User: The target is a bacterial addiction module toxin of the RelE/StbE family.

Its sequence is: MRIIAKKTLREFWEIHADCEEQLKAWYRETEKSNFQSINQLKESYPSASILKENRIFYNIKGNTYRLIVKFNFEFQIGWIRFIGTHSEYDKINANEI

The starting minibinder, 63 residues long, is: SSEKSKVMRIIEFLLELGKDEKAEAVLEVLEKDREKRRELIEALEDGDFEKIVKIIEEFMEES

Modelled complex:
């Protein structure tokens, strides 16, 4: 599926180098995937949390970083809505971004 | 279906132009706005690119 955008992740890991390997691995695995539903995605990422409107919450580097992606399974697109620290996450409304 | 293929071609074209917000708006119209969805599908079937862009821009202005 197409992930929009790798640049968002790259800019983040250039600042937070300790998540670079996990974000790159997540990006490669997800880009190569063809998940057709939230349920299929959760089978591959059991620790991911399901949010509203096809949003998925991922923990990166344990609980240090949080990634939110909105998926459109019909068109095989994922939109990166948020990547940040735990404290940055607490300042947003994850269901509305 | 040919509708999905046409939708995907428009999204890819907009992404190639760096119009990421418009590309996302195409999908949001299809998911959230019943009237503009119908108009967008008709414009896609007609191959009317100018109308497609107008529908998307109106949606973005209203949100």
């Amino acid at each position: 599926m197409r992930i929009i955008a790798k640049k968002t992740l790259r800019e983040f890991w250039e600042i937070h180098a300790d998540c670079e390997e996990q974000l790159k691995a997540w990006y490669r695995e997800t880009e190569k995937s063809n998940f057709q539903s939230i349920n299929q995605l959760k089978e591959s990422y059991p620790s991911a949390s399901i949010l509203k409107e096809n949003r998925i919450f991922y923990n990166i580097k344990g609980n240090t970083y949080r990634l939110i992606v909105k998926f459109n399974f019909e068109f095989q697109i994922g939109w990166i809505r948020f990547i940040g620290t735990h404290s940055e996450y607490d300042k947003i409304n994850a269901n509305e971004i | 279906s040919s509708e999905k293929s046409k939708v995907m071609r428009i999204i890819e074209f907009l992404l190639e132009l760096g119009k990421d917000e418009k590309a996302e708006a195409v999908l949001e119209v299809l998911e959230k706005d019943r009237e503009k969805r119908r108009e967008l599908i008709e414009a896609l079937e007609d191959g009317d690119f100018e109308k497609i862009v107008k529908i998307i821009e109106e949606f973005m202005e209203e949100s």

What is the site like?

Model: It lies on the target's strands and nearby loops, where the nonpolar and aromatic I4, F75, I77 and W79 sit among charged residues such as R2, E53, K70, E74 and R81. All structures here are computed, not measured, and so is every verdict on whether a substitution strengthens, weakens or maintains binding.

User: What does E24K do to the starting binder?

Model: E24K is predicted to diminish binding. It reverses a charge on helix 2, but neither version can be placed reliably on the target, so contacts offer no explanation.

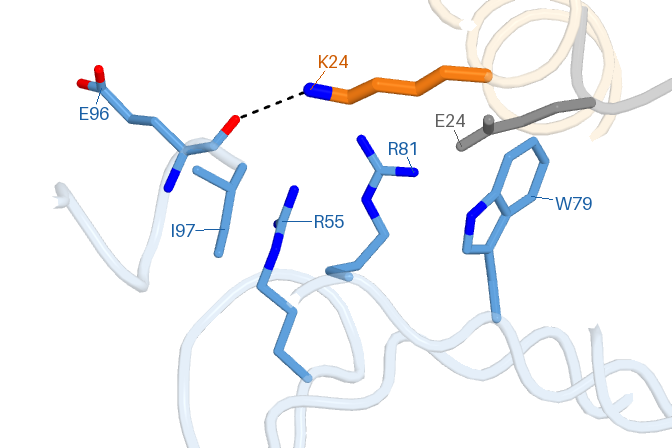
E24K is shown with target R55, W79, R81 and E96, the old side chain in gray, the new in orange and target residues in blue. The close-ups each come from a single predicted structure, whose polar contacts are dashed; the description keeps to bonds found in a majority of the models.

User: And L27Y?

Model: This candidate comes out behind the start in the prediction. A helix 2 leucine becomes a larger aromatic residue with a polar tip, again without a dependable pose to interpret.

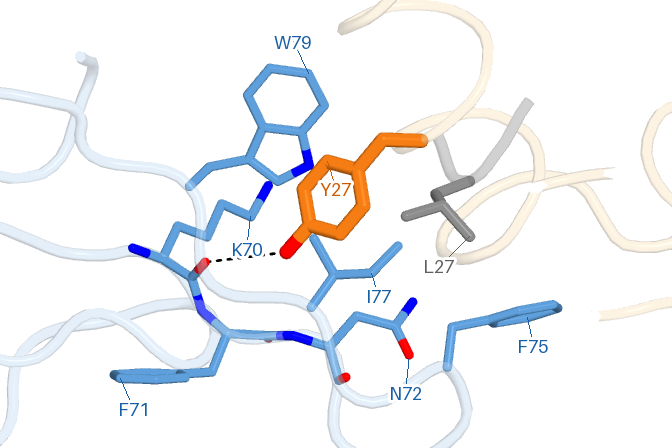
L27Y is shown with target K70, N72, I77 and W79.

User: What about V7I+K32R?

Model: Predicted binding is essentially unchanged, and the start is retained. Both substitutions are conservative, on helices 1 and 2 respectively, and the binder's placement remains uncertain.

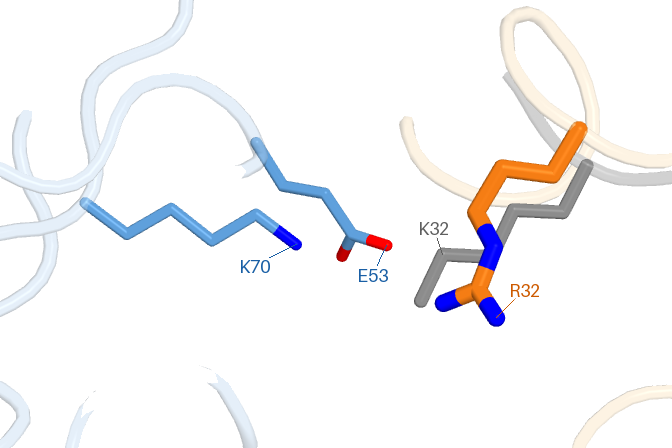
K32R appears with target E53 and K70.

User: How does E31G+E35R fare?

Model: It comes out about level in the prediction and is not kept. Helix 2 loses an acidic side chain and helix 3 trades one for a base, yet no clear docking arrangement emerges.

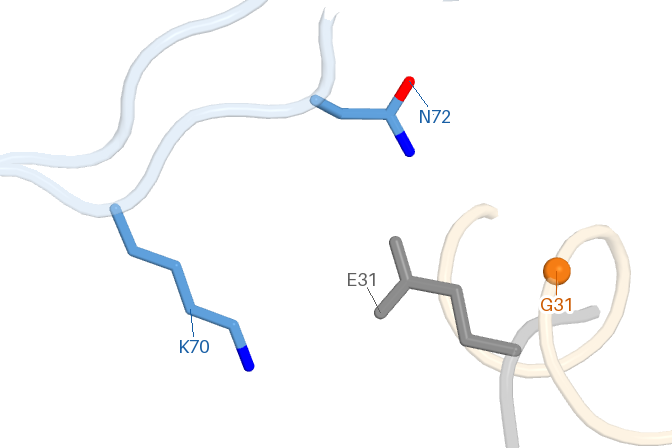
E31G appears with target K70 and N72.

User: And L15W+L27M?

Model: The pair is predicted to diminish binding. It puts a bulky ring on helix 1 and a flexible side chain on helix 2. With both changing together and no trustworthy pose, neither can be singled out.

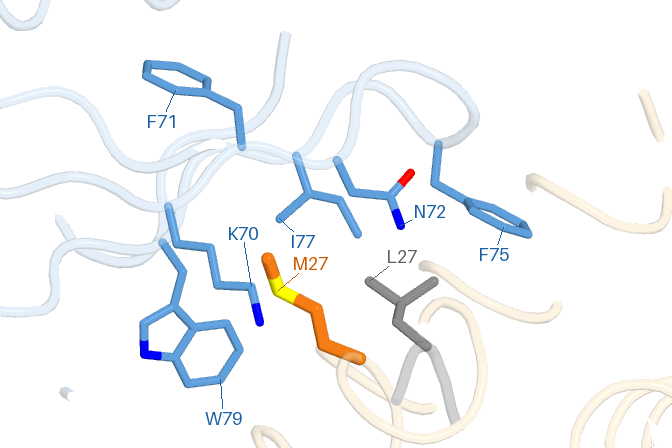
L27M is drawn with target K70, N72, I77 and W79.

User: What happens with K4T+M8I?

Model: K4T+M8I is predicted to boost binding and becomes the best design so far. The binder now has a well-defined pose, with its T4 against target F75 and its I8 against target I77. Both helix 1 positions exchange long, flexible side chains for compact, branched ones, which plausibly suit this nonpolar surface, though their separate contributions are unknown.

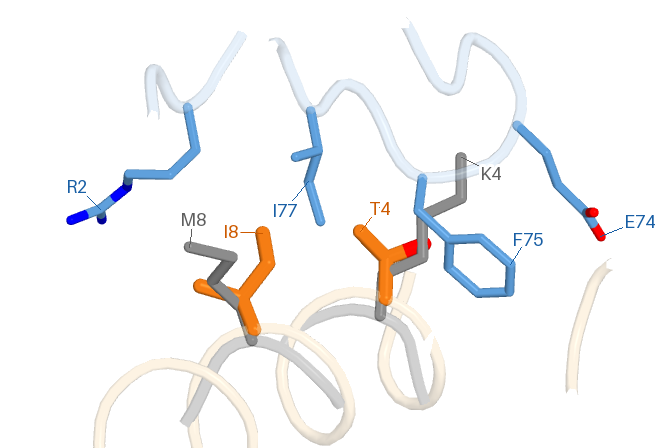
K4T+M8I is shown with target R2, E74, F75 and I77, the old binder overlaid on the new pose.

User: Building on that, what does A23R+E31G do?

Model: It comes out far behind in the prediction. On helix 2, A23 only grazes target W79, while E31 forms a salt bridge with target K70 and a hydrogen bond with target N72. After the substitutions, the pose is no longer reliable. Arginine may crowd the tryptophan, and glycine removes the acidic group and may loosen the helix, so either could be responsible.

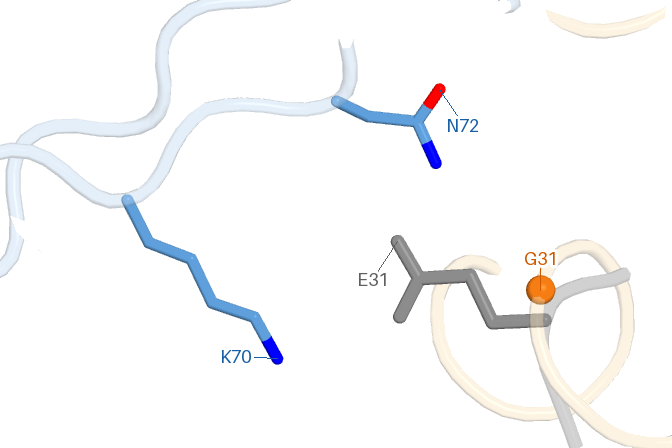
E31G is shown with target K70 and N72, the candidate overlaid on the earlier pose.

User: What about R37I?

Model: R37I is predicted to diminish binding sharply. The helix 3 arginine pairs with target E74, which isoleucine cannot do, and the candidate has no convincing placement. That charge pair probably helps hold the binder against the target's loop.

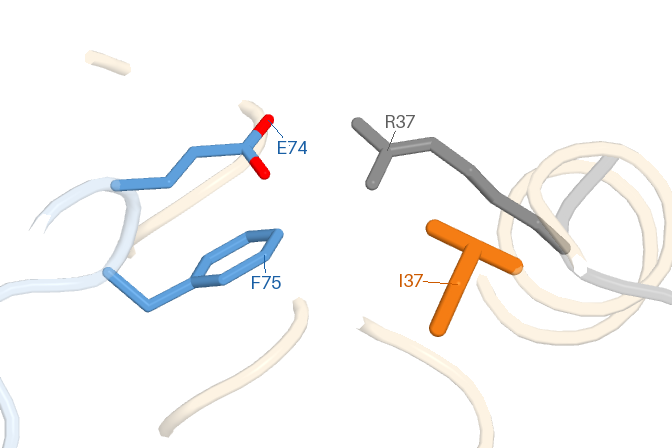
R37I is shown with target E74 and F75, the candidate overlaid on the earlier pose.

User: And E24R?

Model: E24R comes out behind in the prediction. The helix 2 glutamate lies against target W79 and forms a salt bridge with target R81. Arginine keeps the W79 contact and adds a hydrogen bond to the backbone of target E96, but brings positive charge near target R55 and R81. Trading attraction for repulsion likely outweighs the new bond.

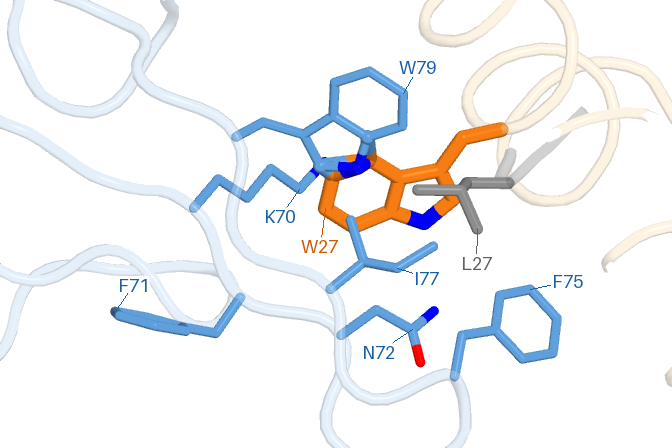
L27W, from the E12Y+L27W candidate, is drawn with target K70, N72, I77 and W79.

User: Before E24R, the same parent design also receives E12Y+L27W. How does that candidate fare?

Model: E12Y+L27W comes out far behind in the prediction. In the parent, E12 on helix 1 pairs with target R2, and L27 on helix 2 rests on target I77 and W79. With the two aromatics, the pose becomes uncertain. The lost charge, the tryptophan's bulk or both could be the cause. Neither this candidate nor E24R is carried forward.

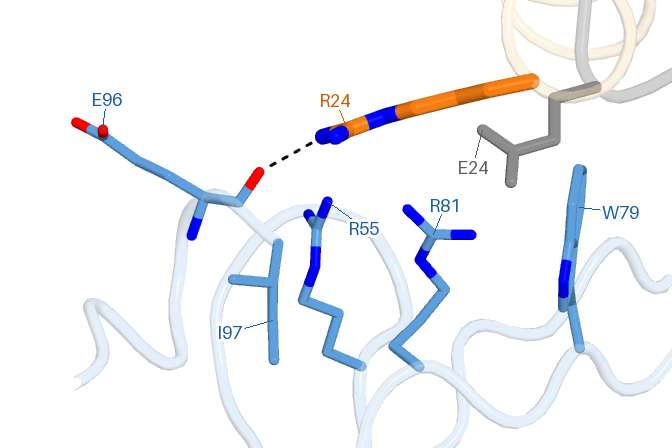
E24R is drawn with target R55, W79, R81 and E96.

User: What does L30A do?

Model: Predicted binding holds about steady, and leucine stays. Either side chain on helix 2 touches target F75. With alanine, binder R37 also reaches F75, while binder E31 loses its salt bridge to target K70. Leucine's full bulk seems dispensable here.

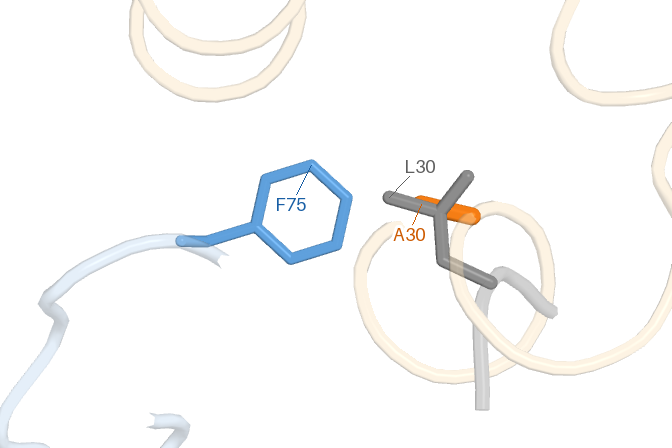
L30A appears with target F75.

User: And L27F?

Model: L27F is predicted to boost binding greatly, and joins K4T+M8I in the best design so far. Phenylalanine keeps leucine's contacts with target I77 and W79 and extends to target K70, F71 and N72. Its broad, flat ring probably covers the strands more fully. Helix 1 contacts also shift: binder T4 gains a hydrogen bond to the backbone of target F75, and binder E12 loses its salt bridge with target R2.

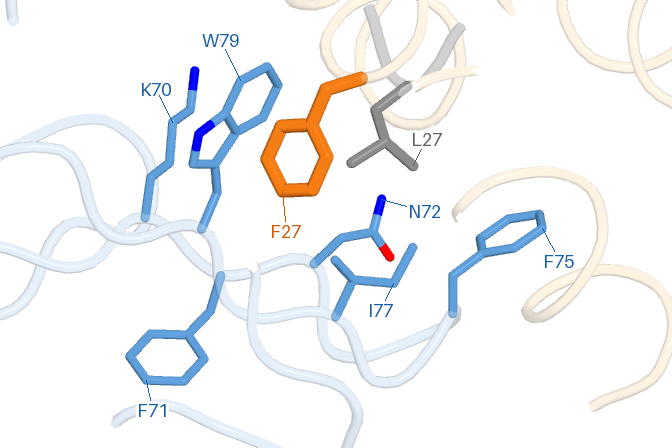
L27F is shown with target K70, F71, N72, I77 and W79.

User: How about E28A+K32N?

Model: This candidate falls far behind in the prediction. On helix 2, E28 pairs with target K70 and K32 with target E53, although each also sits near a like charge. Neither replacement keeps a stable contact, and helix 1 loses some packing. The salt bridges appear to be worth more than the repulsions cost, but the two positions are not separated here.

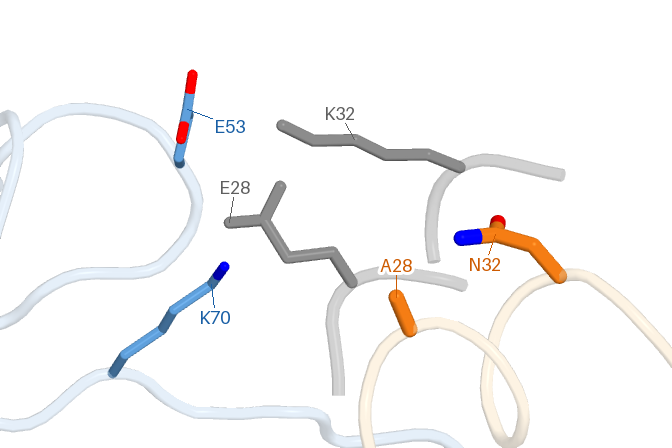
E28A+K32N is shown with target E53 and K70.

User: What about I11L?

Model: I11L is predicted to diminish binding markedly. The helix 1 isoleucine touches target I4 and W79, whereas leucine keeps only I4. Binder E24 also stops packing against target R81. Since the two side chains are isomers, the position of the branch likely matters for fitting against the tryptophan.

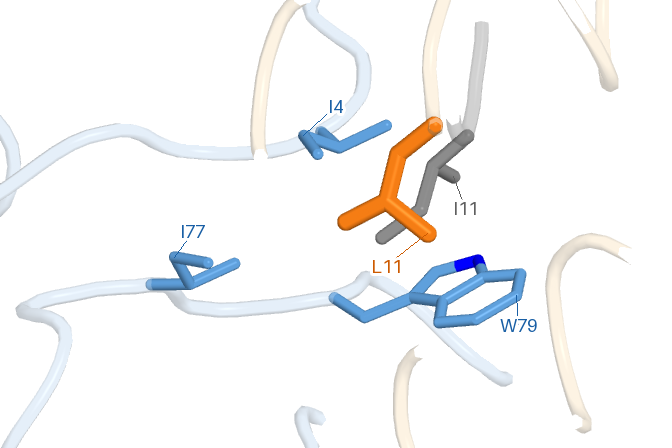
I11L is drawn with target I4, I77 and W79.

User: And F27Y?

Model: F27Y comes out behind in the prediction. Tyrosine still lies on target I77 and W79 but loses target K70, F71 and N72. Its added hydroxyl may be hard to accommodate, since burying a polar group without a partner is costly.

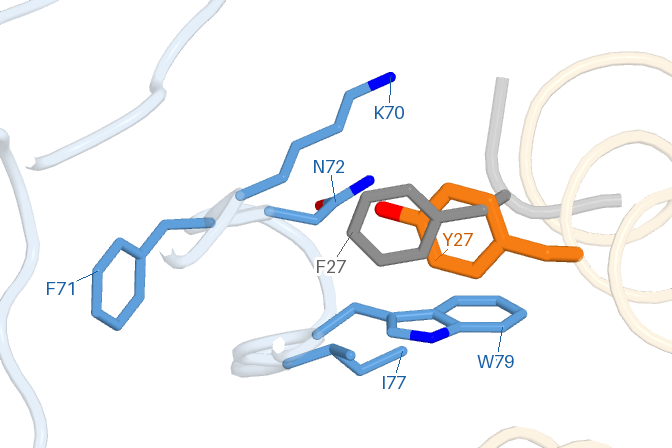
F27Y is shown with target K70, F71, N72, I77 and W79.

User: What does F27M do?

Model: It is predicted to diminish binding, so phenylalanine stays. Methionine reaches target N72, I77 and W79 but misses K70 and F71. A slim, flexible chain presumably covers this surface less well than a rigid ring.

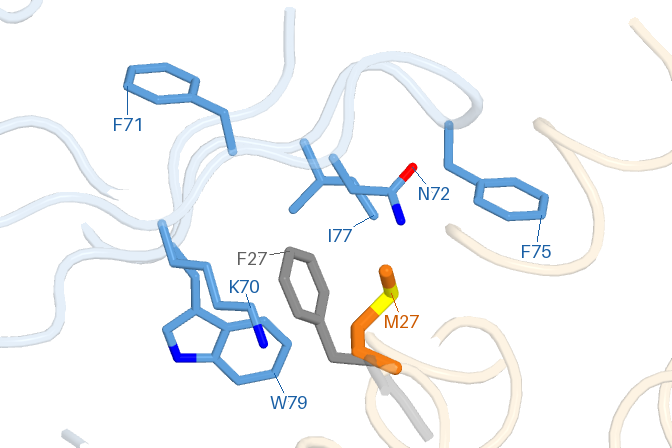
F27M appears with target K70, F71, N72, I77 and W79.

User: How does S5R fare?

Model: S5R makes no real difference to predicted binding and is not kept. The helix 1 serine only brushes target R2, and arginine finds no lasting partner, suggesting a peripheral position. Elsewhere, binder E12 regains its salt bridge with target R2.

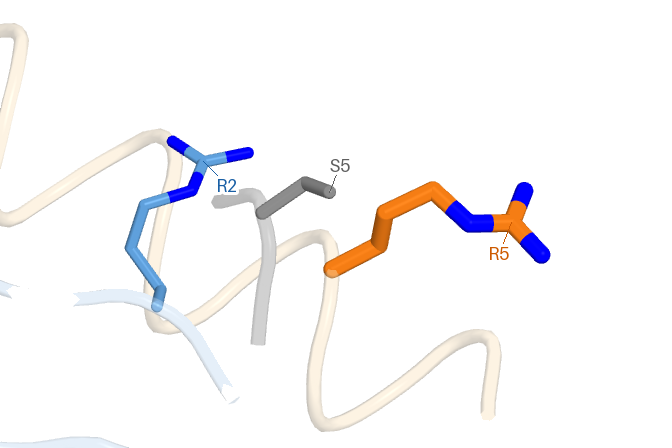
S5R is drawn with target R2.

User: And E12D?

Model: E12D comes out ahead in the prediction and is kept. In the best design so far, this helix 1 glutamate has no persistent contact, while aspartate forms a salt bridge with target R2. The shorter side chain may hold its charge in place more readily. Contacts alone do not settle this, because the S5R candidate makes a similar bridge without benefit.

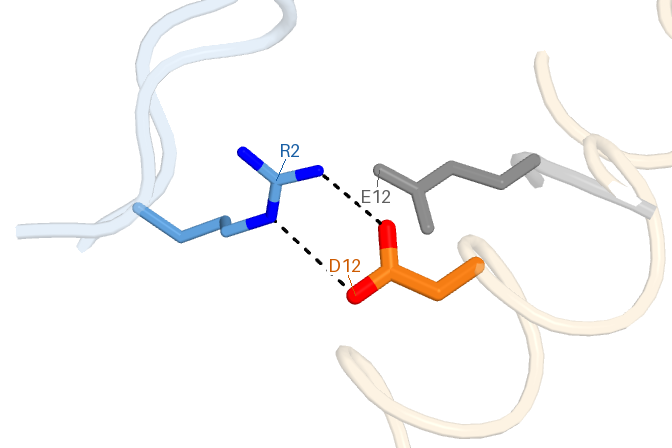
E12D is drawn with target R2.

User: Which design is best overall?

Model: It is K4T+M8I+E12D+L27F, which comes out far ahead of the start in the prediction and has a confidently modelled interface.

Its sequence is: SSETSKVIRIIDFLLELGKDEKAEAVFEVLEKDREKRRELIEALEDGDFEKIVKIIEEFMEES

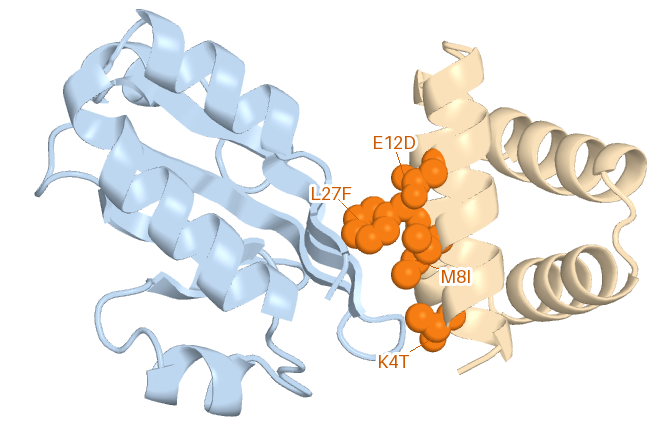
The whole final complex is shown with the target in pale blue, the binder in pale orange and the substituted side chains as orange spheres.

User: What does this target want from a binder?

Model: The predictions favor a closely fitted nonpolar center. That means phenylalanine at binder position 27, spanning target K70, N72, I77 and W79, and isoleucine at 11 against target W79. The binder's compact T4 and I8, favored as a pair, meet target F75 and I77. Binder V7, L30 and I41 also surround target F75, with alanine tolerated at 30.

Around that center, they favor complementary charges: binder D12 with target R2, binder E24 with target R81, binder E28 and E31 with target K70, and binder R37 with target E74. They argue against a positive charge at 24, isoleucine at 37, and removing the charges at 28 and 32 together. Even similar side chains can lower predicted binding at the center, as leucine does at 11 and tyrosine or methionine at 27.